Mutating a nanobody against a Bacillales DUF2577 family protein

Target, a DUF2577 family protein from Bacillales: MSSDNITELAKLFKERDNPFQLGIQKGEIISVNPLEIRLSEAVILKSKHLTLSYTFSLLDKQPGQKVILIPTTSHQHYFVIDRVG

Starting nanobody and first baseline, numbered sequentially along the chain: QVQLQESGGGLVQPGGSLRLSCTASESIFGLNGMGWYRQISGKERELVARIPTIGGGTDYSDSVKGRFTITRDNTKNTVYLQMNSLKRGDTAVYYCNADRLREDSVEDIWGQGTQVTVSS

The predicted pose of the binder on its target:
């Protein structure tokens, strides 16, 4: 994506009052086999809730690591994009 | 509250077929997915087949792969389990399940169960 395209996308997101409403969230790995990711105190995402990016699927995962999550509109499914650096 | 209505169970001979249906009382687009579990007498409930509402693929237990097929009709909020080449070991109570993520909880929703009996 060129820098001009990124700038246009950023303008669209700026029109919203709360960047959190863009759907990007953080989670924490609490189990690896099976994979479980804590979204909040009360909500633990399990493998049925998750689709992993190719990059994340190959990483050596450990409990305690933070991850970047993007939900579907219904918030019934989450894509795990990468670890938080 | 979301309710699940199951139908299609019964008695069938080995090698026969049955089709189970499960209809959600609300739109399936508010659910993570739907599927079927079974409880063989004396055992814990086990996954049979699951179909997600969005993304992912269908998931089958190894014991039913190639014989059972789960499908979904989004306009009817209904999932179907086509059960072919039935064996006596498939005798169980089959439960429809749906799950839903809430802001502060995870909700599992279960049907009443329908008996499938494979016997000569």
């Amino acid at each position: 994506m060129s820098s001009d395209n990124i700038t246009e996308l950023a303008k669209l997101f700026k029109e919203r009052d709360n960047p959190f409403q863009l759907g990007i969230q953080k989670g924490e790995i609490i189990s690896v086999n099976p994979l479980e990711i804590r979204l909040s105190e009360a909500v633990i995402l399990k493998s049925k809730h998750l689709t992993l990016s190719y990059t994340f699927s190959l990483l050596d995962k450990q409990p305690g690591q933070k991850v970047i999550l993007i939900p579907t509109t219904s918030h019934q499914h989450y894509f795990v994009i990468d670890r938080v650096g | 509250q979301v309710q699940l209505q199951e139908s299609g169970g019964g008695l069938v001979q080995p090698g026969g077929s049955l089709r189970l249906s499960c209809t959600a009382s609300e739109s399936i687009f508010g659910l993570n997915g739907m599927g079927w579990y079974r409880q063989i007498s004396g055992k814990e409930r086990e996954l049979v087949a699951r179909i997600p509402t969005i993304g992912g693929g269908t998931d089958y237990s190894d014991s039913v792969k190639g014989r059972f097929t789960i499908t979904r009709d989004n306009t009817k909020n209904t999932v179907y389990l086509q059960m072919n080449s039935l064996k006596r070991g498939d005798t169980a109570v089959y439960y429809c399940n749906a799950d839903r993520l809430r802001e502060d909880s995870v909700e599992d929703i279960w049907g009443q169960g329908t008996q499938v009996t494979v016997s000569s």

All structures and outcomes were predicted by computation, not measured by experiment.

Mutant 1. Carrying leucine 31 to threonine, glycine 57 to arginine and arginine 100 to histidine, the binder was predicted to be impaired relative to the baseline. No reliable pose emerged. The old residues at most grazed target Gln76, so their contacts did not explain the result.

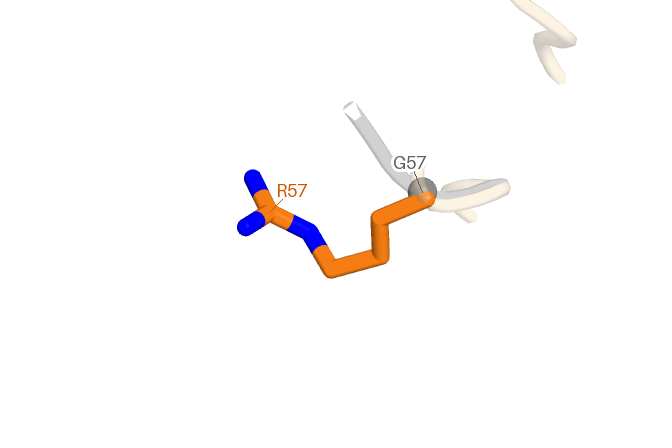
Glycine 57 to arginine on the baseline pose, with no target residue near enough to draw; close-ups show old side chains gray, new ones orange and target residues blue. In every panel, a dashed line is a polar contact in that particular model; the text counts only contacts that most of the models share.

Mutant 2. One would expect asparagine 32 to leucine with valine 106 to proline to weaken binding. Asn32, in CDR1, had packed against target His49 and hydrogen-bonded to Gln76, while Val106, in CDR3, lay against target Val43. Leucine cannot form side-chain hydrogen bonds and proline restricts the backbone; either might explain the uncertain pose.

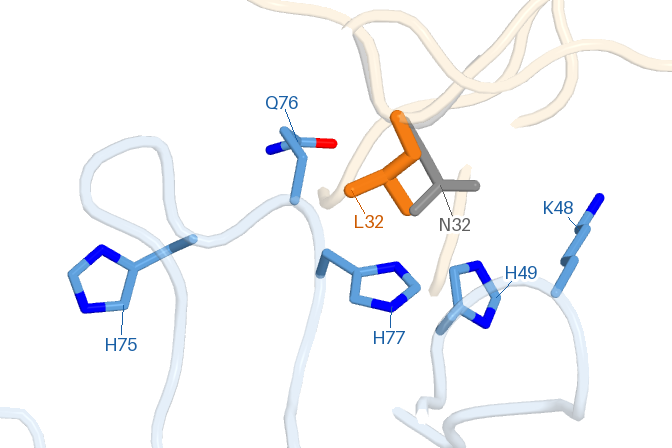
Asparagine 32 to leucine on the baseline pose, near target His49 and Gln76.

Mutant 3. The mutant with isoleucine 54 to tyrosine, leucine 101 to glutamate and aspartate 104 to glutamate performed worse than the baseline in prediction, and could not be placed reliably. Leu101, in CDR3, had nestled among target Leu45, His49, Gln76 and Tyr78, where burying a charge would probably be costly.

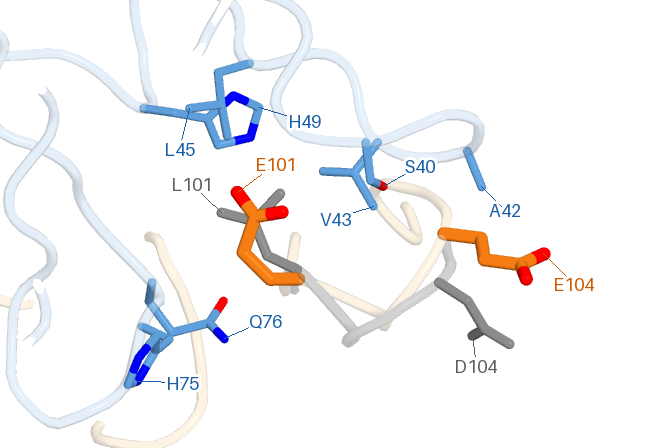
Leucine 101 to glutamate and aspartate 104 to glutamate on the baseline pose, near target Val43, Leu45 and His49.

Mutant 4. With leucine 31 to methionine, asparagine 32 to aspartate, arginine 50 to glutamine and leucine 101 to proline, predicted binding was impaired. The pose was unresolved. Proline lacks an amide hydrogen and may have disrupted the backbone hydrogen bond from position 101 to target Gln76.

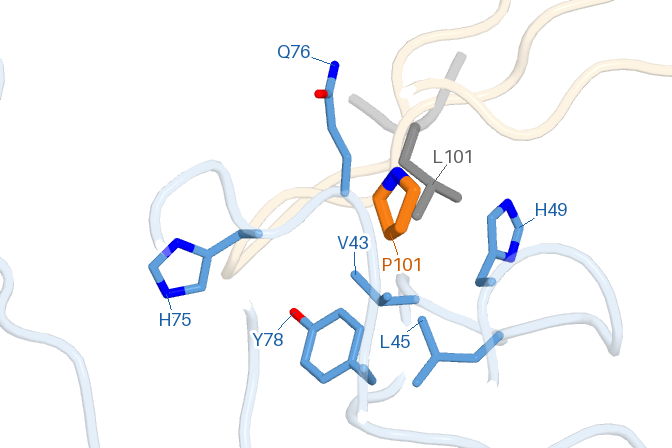
Leucine 101 to proline, near target Leu45, His49, Gln76 and Tyr78.

Mutant 5. One would expect the mutant combining leucine 31 to threonine, arginine 50 to tryptophan, isoleucine 54 to glycine and glycine 57 to arginine to bind far more tightly, and it became the baseline. In CDR2, Arg50 had placed a positive charge beside target Lys48; tryptophan packed there without that repulsion. Arg57 reached target Thr51 and hydrogen-bonded to the Leu50 backbone, while Gly54 gave up packing against target Thr72. The pose shifted, bringing framework Tyr37 and Leu47 onto target Lys48 and drawing Asn32 away. Since Thr31 and Arg57 also appeared in mutant 1, any benefit from them seemed to depend on context.

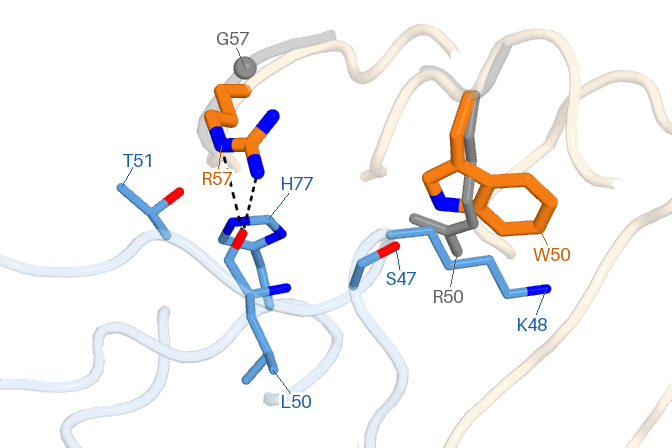
Glycine 57 to arginine and arginine 50 to tryptophan, with the old binder laid onto the new pose, near target Lys48, Leu50 and Thr51.

Mutant 6. The mutant with tryptophan 50 to arginine, arginine 57 to serine and leucine 101 to phenylalanine performed far worse in prediction, with no dependable pose. Plausibly, arginine revived the repulsion with target Lys48, or serine was too short to reach the target Leu50 backbone.

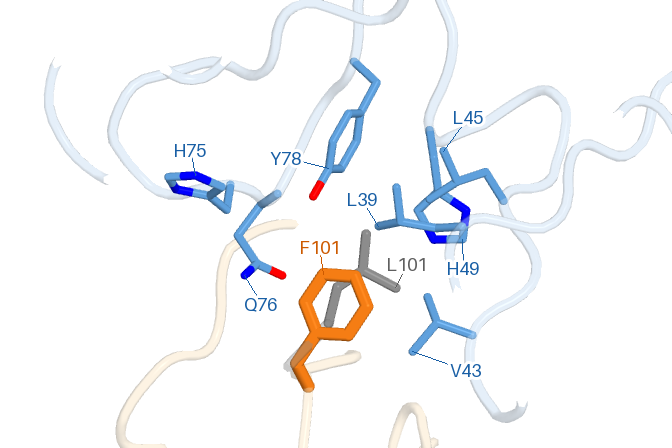
Leucine 101 to phenylalanine on the baseline pose, near target His49, Gln76 and Tyr78.

Mutant 7. Carrying glycine 56 to alanine and valine 106 to threonine, the binder was predicted to be greatly impaired. Its placement was uncertain. Gly56 had only brushed target Thr72 and His77, but the loop may have needed its flexibility; threonine also put a hydroxyl where valine had met hydrophobic target Val43.

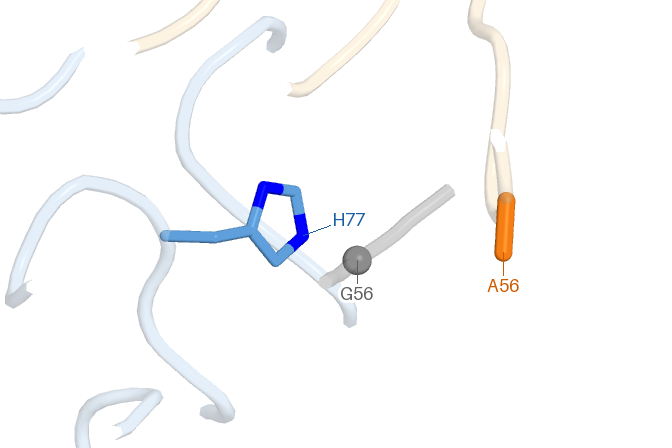
Glycine 56 to alanine on the baseline pose, near target His77.

Mutant 8. One would expect glycines 54 and 55 to glutamine, asparagine 97 to tryptophan and glutamate 103 to serine together to weaken binding greatly. No convincing pose remained. The glutamines may have crowded the loop beside target Thr72, and tryptophan was unlikely to preserve the hydrogen bond from Asn97 to target Lys48.

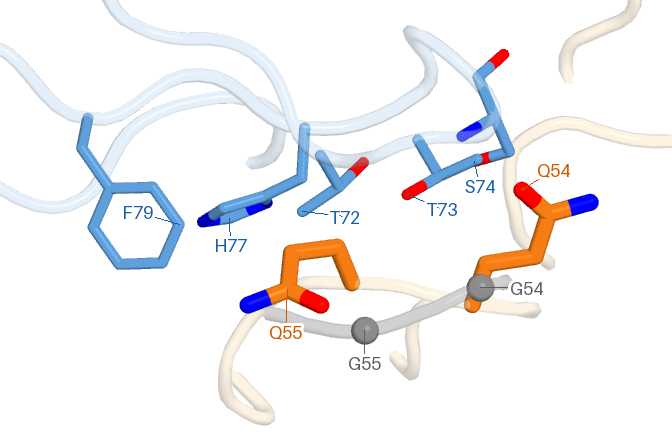
Glycines 54 and 55 to glutamine on the baseline pose, near target Thr72, Ser74 and His77.

Mutant 9. The mutant with asparagine 32 to tyrosine and threonine 53 to valine performed on par with the baseline in prediction and was not retained. Position 32 stayed clear of the target, and valine packed against target Gln76 as the similarly shaped threonine had. Elsewhere, Leu101 gained contact with target Leu45, but Arg57 lost its contacts.

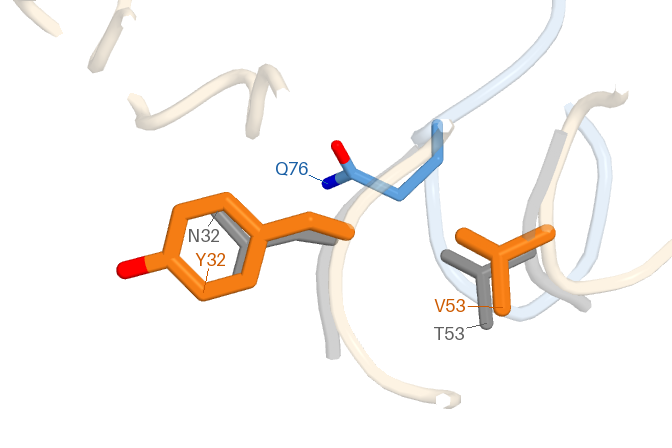
Threonine 53 to valine and asparagine 32 to tyrosine, with target Gln76.

Mutant 10. With arginine 57 to glycine, aspartate 99 to arginine and arginine 100 to glutamate, predicted binding was greatly impaired and the pose unreliable. Asp99, in CDR3, had formed a salt bridge with target Lys48 and a hydrogen bond with His49. Reversing its charge probably introduced repulsion, while glycine removed the side chain that had reached target Leu50.

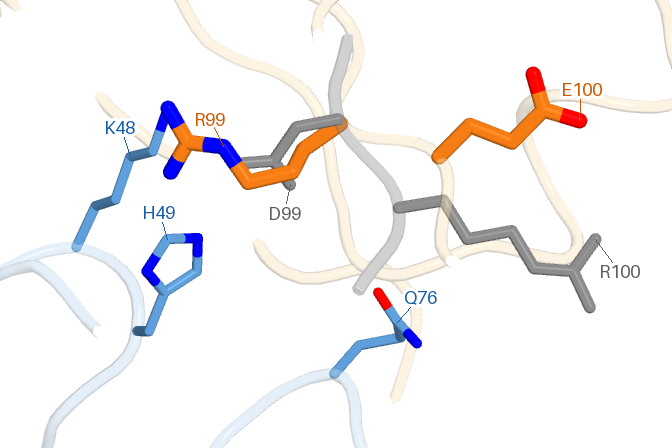
Aspartate 99 to arginine and arginine 100 to glutamate on the baseline pose, near target Lys48, His49 and Gln76.

Mutant 11. One would expect glycine 55 to leucine with serine 105 to asparagine to give much weaker binding. Leucine gained packing against target Thr72, and position 105 remained peripheral. Despite other gains, Leu47 lost contact with target Lys48, Thr53 with target Gln76, and Arg57 with the target Leu50 backbone, suggesting that the added bulk displaced more valuable contacts.

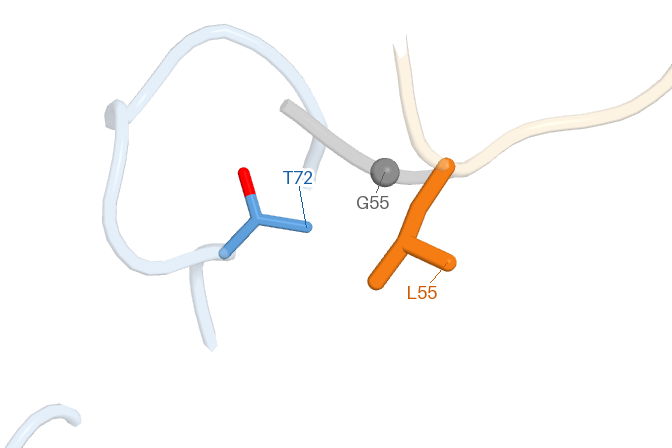
Glycine 55 to leucine, beside target Thr72.

Mutant 12. The mutant with glycine 54 to alanine, glycine 56 to proline, leucine 101 to phenylalanine and serine 105 to alanine performed far worse in prediction, without a settled pose. Stiffening CDR2 or forcing a ring against target His49 and Gln76 could each have been responsible.

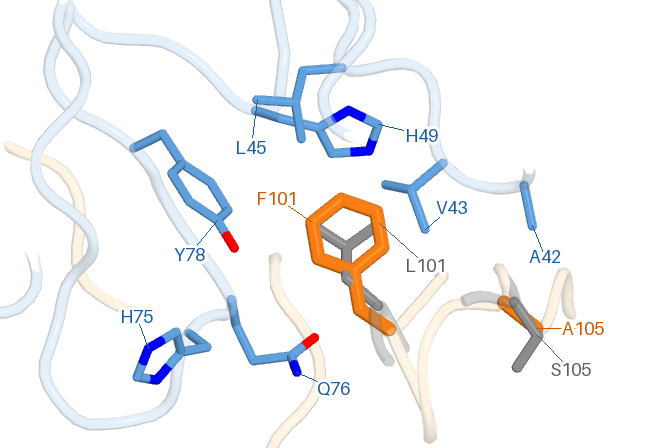
Leucine 101 to phenylalanine and serine 105 to alanine, near target Ala42, Val43, His49 and Gln76.

Mutant 13. Carrying threonine 53 to valine, aspartate 99 to glutamate and arginine 100 to histidine, the binder was predicted to be improved, and it became the baseline. The longer acid kept the salt bridge to target Lys48 and the hydrogen bond to His49. Val53 stayed against target Gln76, and His100 packed there where arginine had only grazed. Arg57 and Asp59 gained contacts with target Ser47, although Asn97, Leu101 and Val106 each lost one elsewhere. No single mutation could be credited.

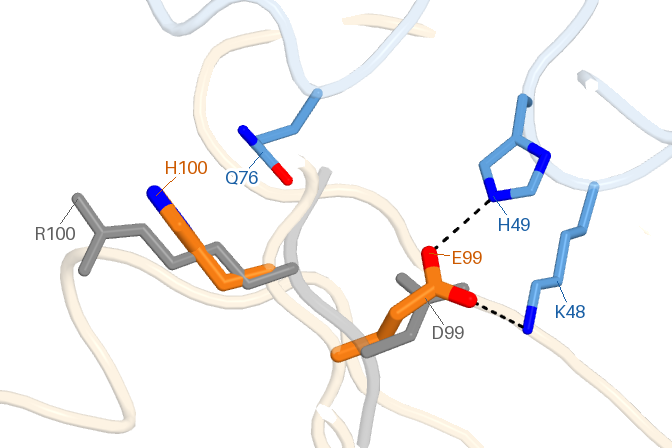
Aspartate 99 to glutamate and arginine 100 to histidine, with target Lys48, His49 and Gln76.

Mutant 14. One would expect tryptophan 50 to arginine, glycine 55 to glutamine, aspartate 59 to serine and glutamate 99 to arginine together to weaken binding greatly. The pose was indeterminate. Two acids touching target Lys48 were removed and two positive charges introduced, a likely electrostatic mismatch.

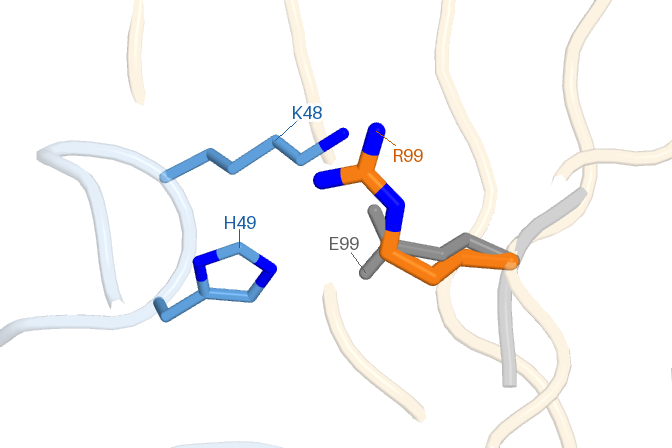
Glutamate 99 to arginine on the baseline pose, near target Lys48 and His49.

Mutant 15. The mutant with glycine 30 to serine and aspartate 108 to glutamate performed better in prediction and became the baseline. Neither position, in CDR1 and CDR3 respectively, touched the target consistently before or after, so contacts did not explain the gain.

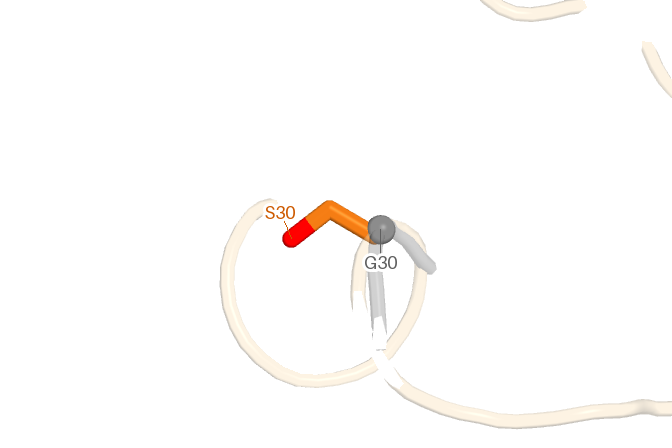
Glycine 30 to serine, with no target residue near enough to draw.

Mutant 16. With tryptophan 50 to aspartate and aspartate 104 to glutamine, predicted binding was greatly impaired. Asp50 still touched target Lys48, but the pose shifted and Tyr37 lost its hydrogen bond to that lysine. Asp104 had hydrogen-bonded to target Ser40 and the backbone of Glu41 and Ala42; glutamine lost these bonds. Complementary charge at position 50 was apparently insufficient to compensate.

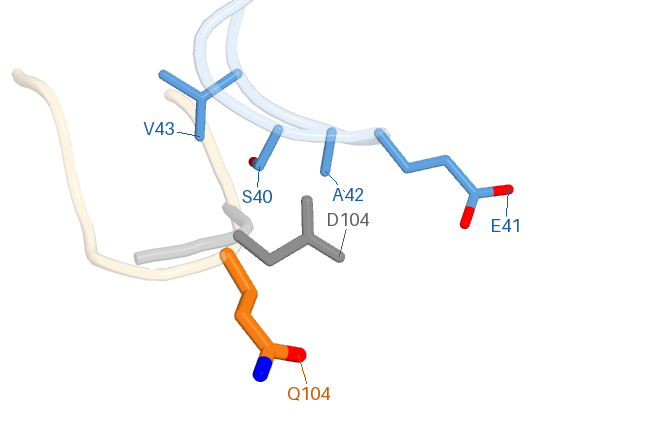
Aspartate 104 to glutamine, near target Ser40, Glu41, Ala42 and Val43.

Mutant 17. One would expect tryptophan 50 to arginine, arginine 57 to glycine and serine 105 to tyrosine together to give far weaker binding. No trustworthy pose was found. The two reversions probably restored repulsion at target Lys48 and removed hydrogen bonds to target Ser47 and Leu50.

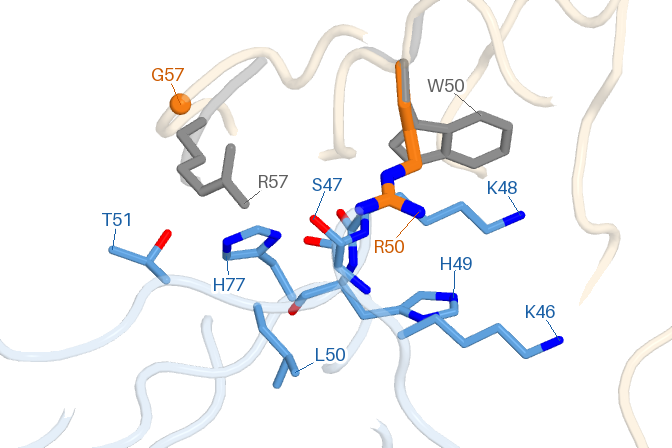
Arginine 57 to glycine and tryptophan 50 to arginine on the baseline pose, near target Ser47, Lys48 and Leu50.

Mutant 18. The mutant with threonine 31 to phenylalanine, histidine 100 to arginine and leucine 101 to phenylalanine performed far worse in prediction and could not be positioned with confidence. All three sites bordered target Gln76, where larger side chains may have been crowded.

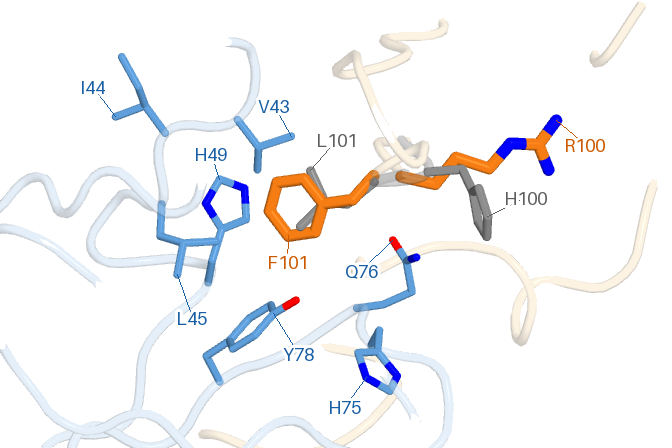
Leucine 101 to phenylalanine and histidine 100 to arginine, near target His49 and Gln76.

Mutant 19. Carrying arginine 57 to serine and aspartate 104 to isoleucine, the binder was predicted to be greatly impaired. Serine merely grazed target Thr51, losing the hydrogen bonds to Ser47 and Leu50, and nonpolar isoleucine lost those to target Ser40, Glu41 and Ala42. Two polar anchors thus disappeared together.

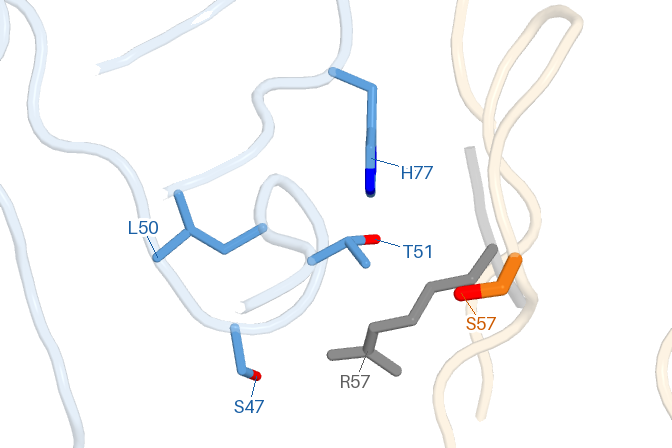
Arginine 57 to serine, near target Ser47, Leu50 and Thr51.

The best design was mutant 15, which retained the mutations of mutants 5 and 13. It had a confidently modelled interface and was predicted to bind far better than the starting nanobody.

Final sequence: QVQLQESGGGLVQPGGSLRLSCTASESIFSTNGMGWYRQISGKERELVAWIPVGGGRTDYSDSVKGRFTITRDNTKNTVYLQMNSLKRGDTAVYYCNAEHLREDSVEEIWGQGTQVTVSS

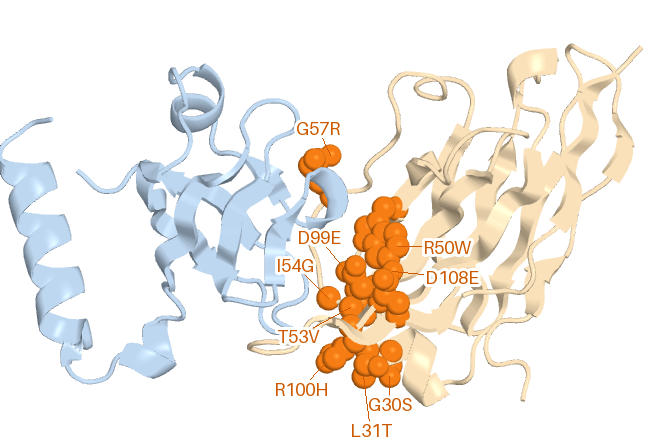
The final complex, with the target pale blue, the binder pale orange and side chains differing from the start as orange spheres.

The predictions favored surrounding target Lys48 with an aromatic residue at binder position 50, acids at 59 and 99, and framework Tyr37 and Leu47. They also favored the long, hydrogen-bonding Arg57 against target Ser47 and Leu50, the short acid Asp104 against target Ser40 to Ala42, and moderately sized Val53, His100 and Leu101 around target Gln76. They disfavored arginine at 50 or 99, replacement of the glycines at 54 to 56, and charge, proline or phenylalanine at 101. Because every mutant combined several mutations, these preferences remained inferences.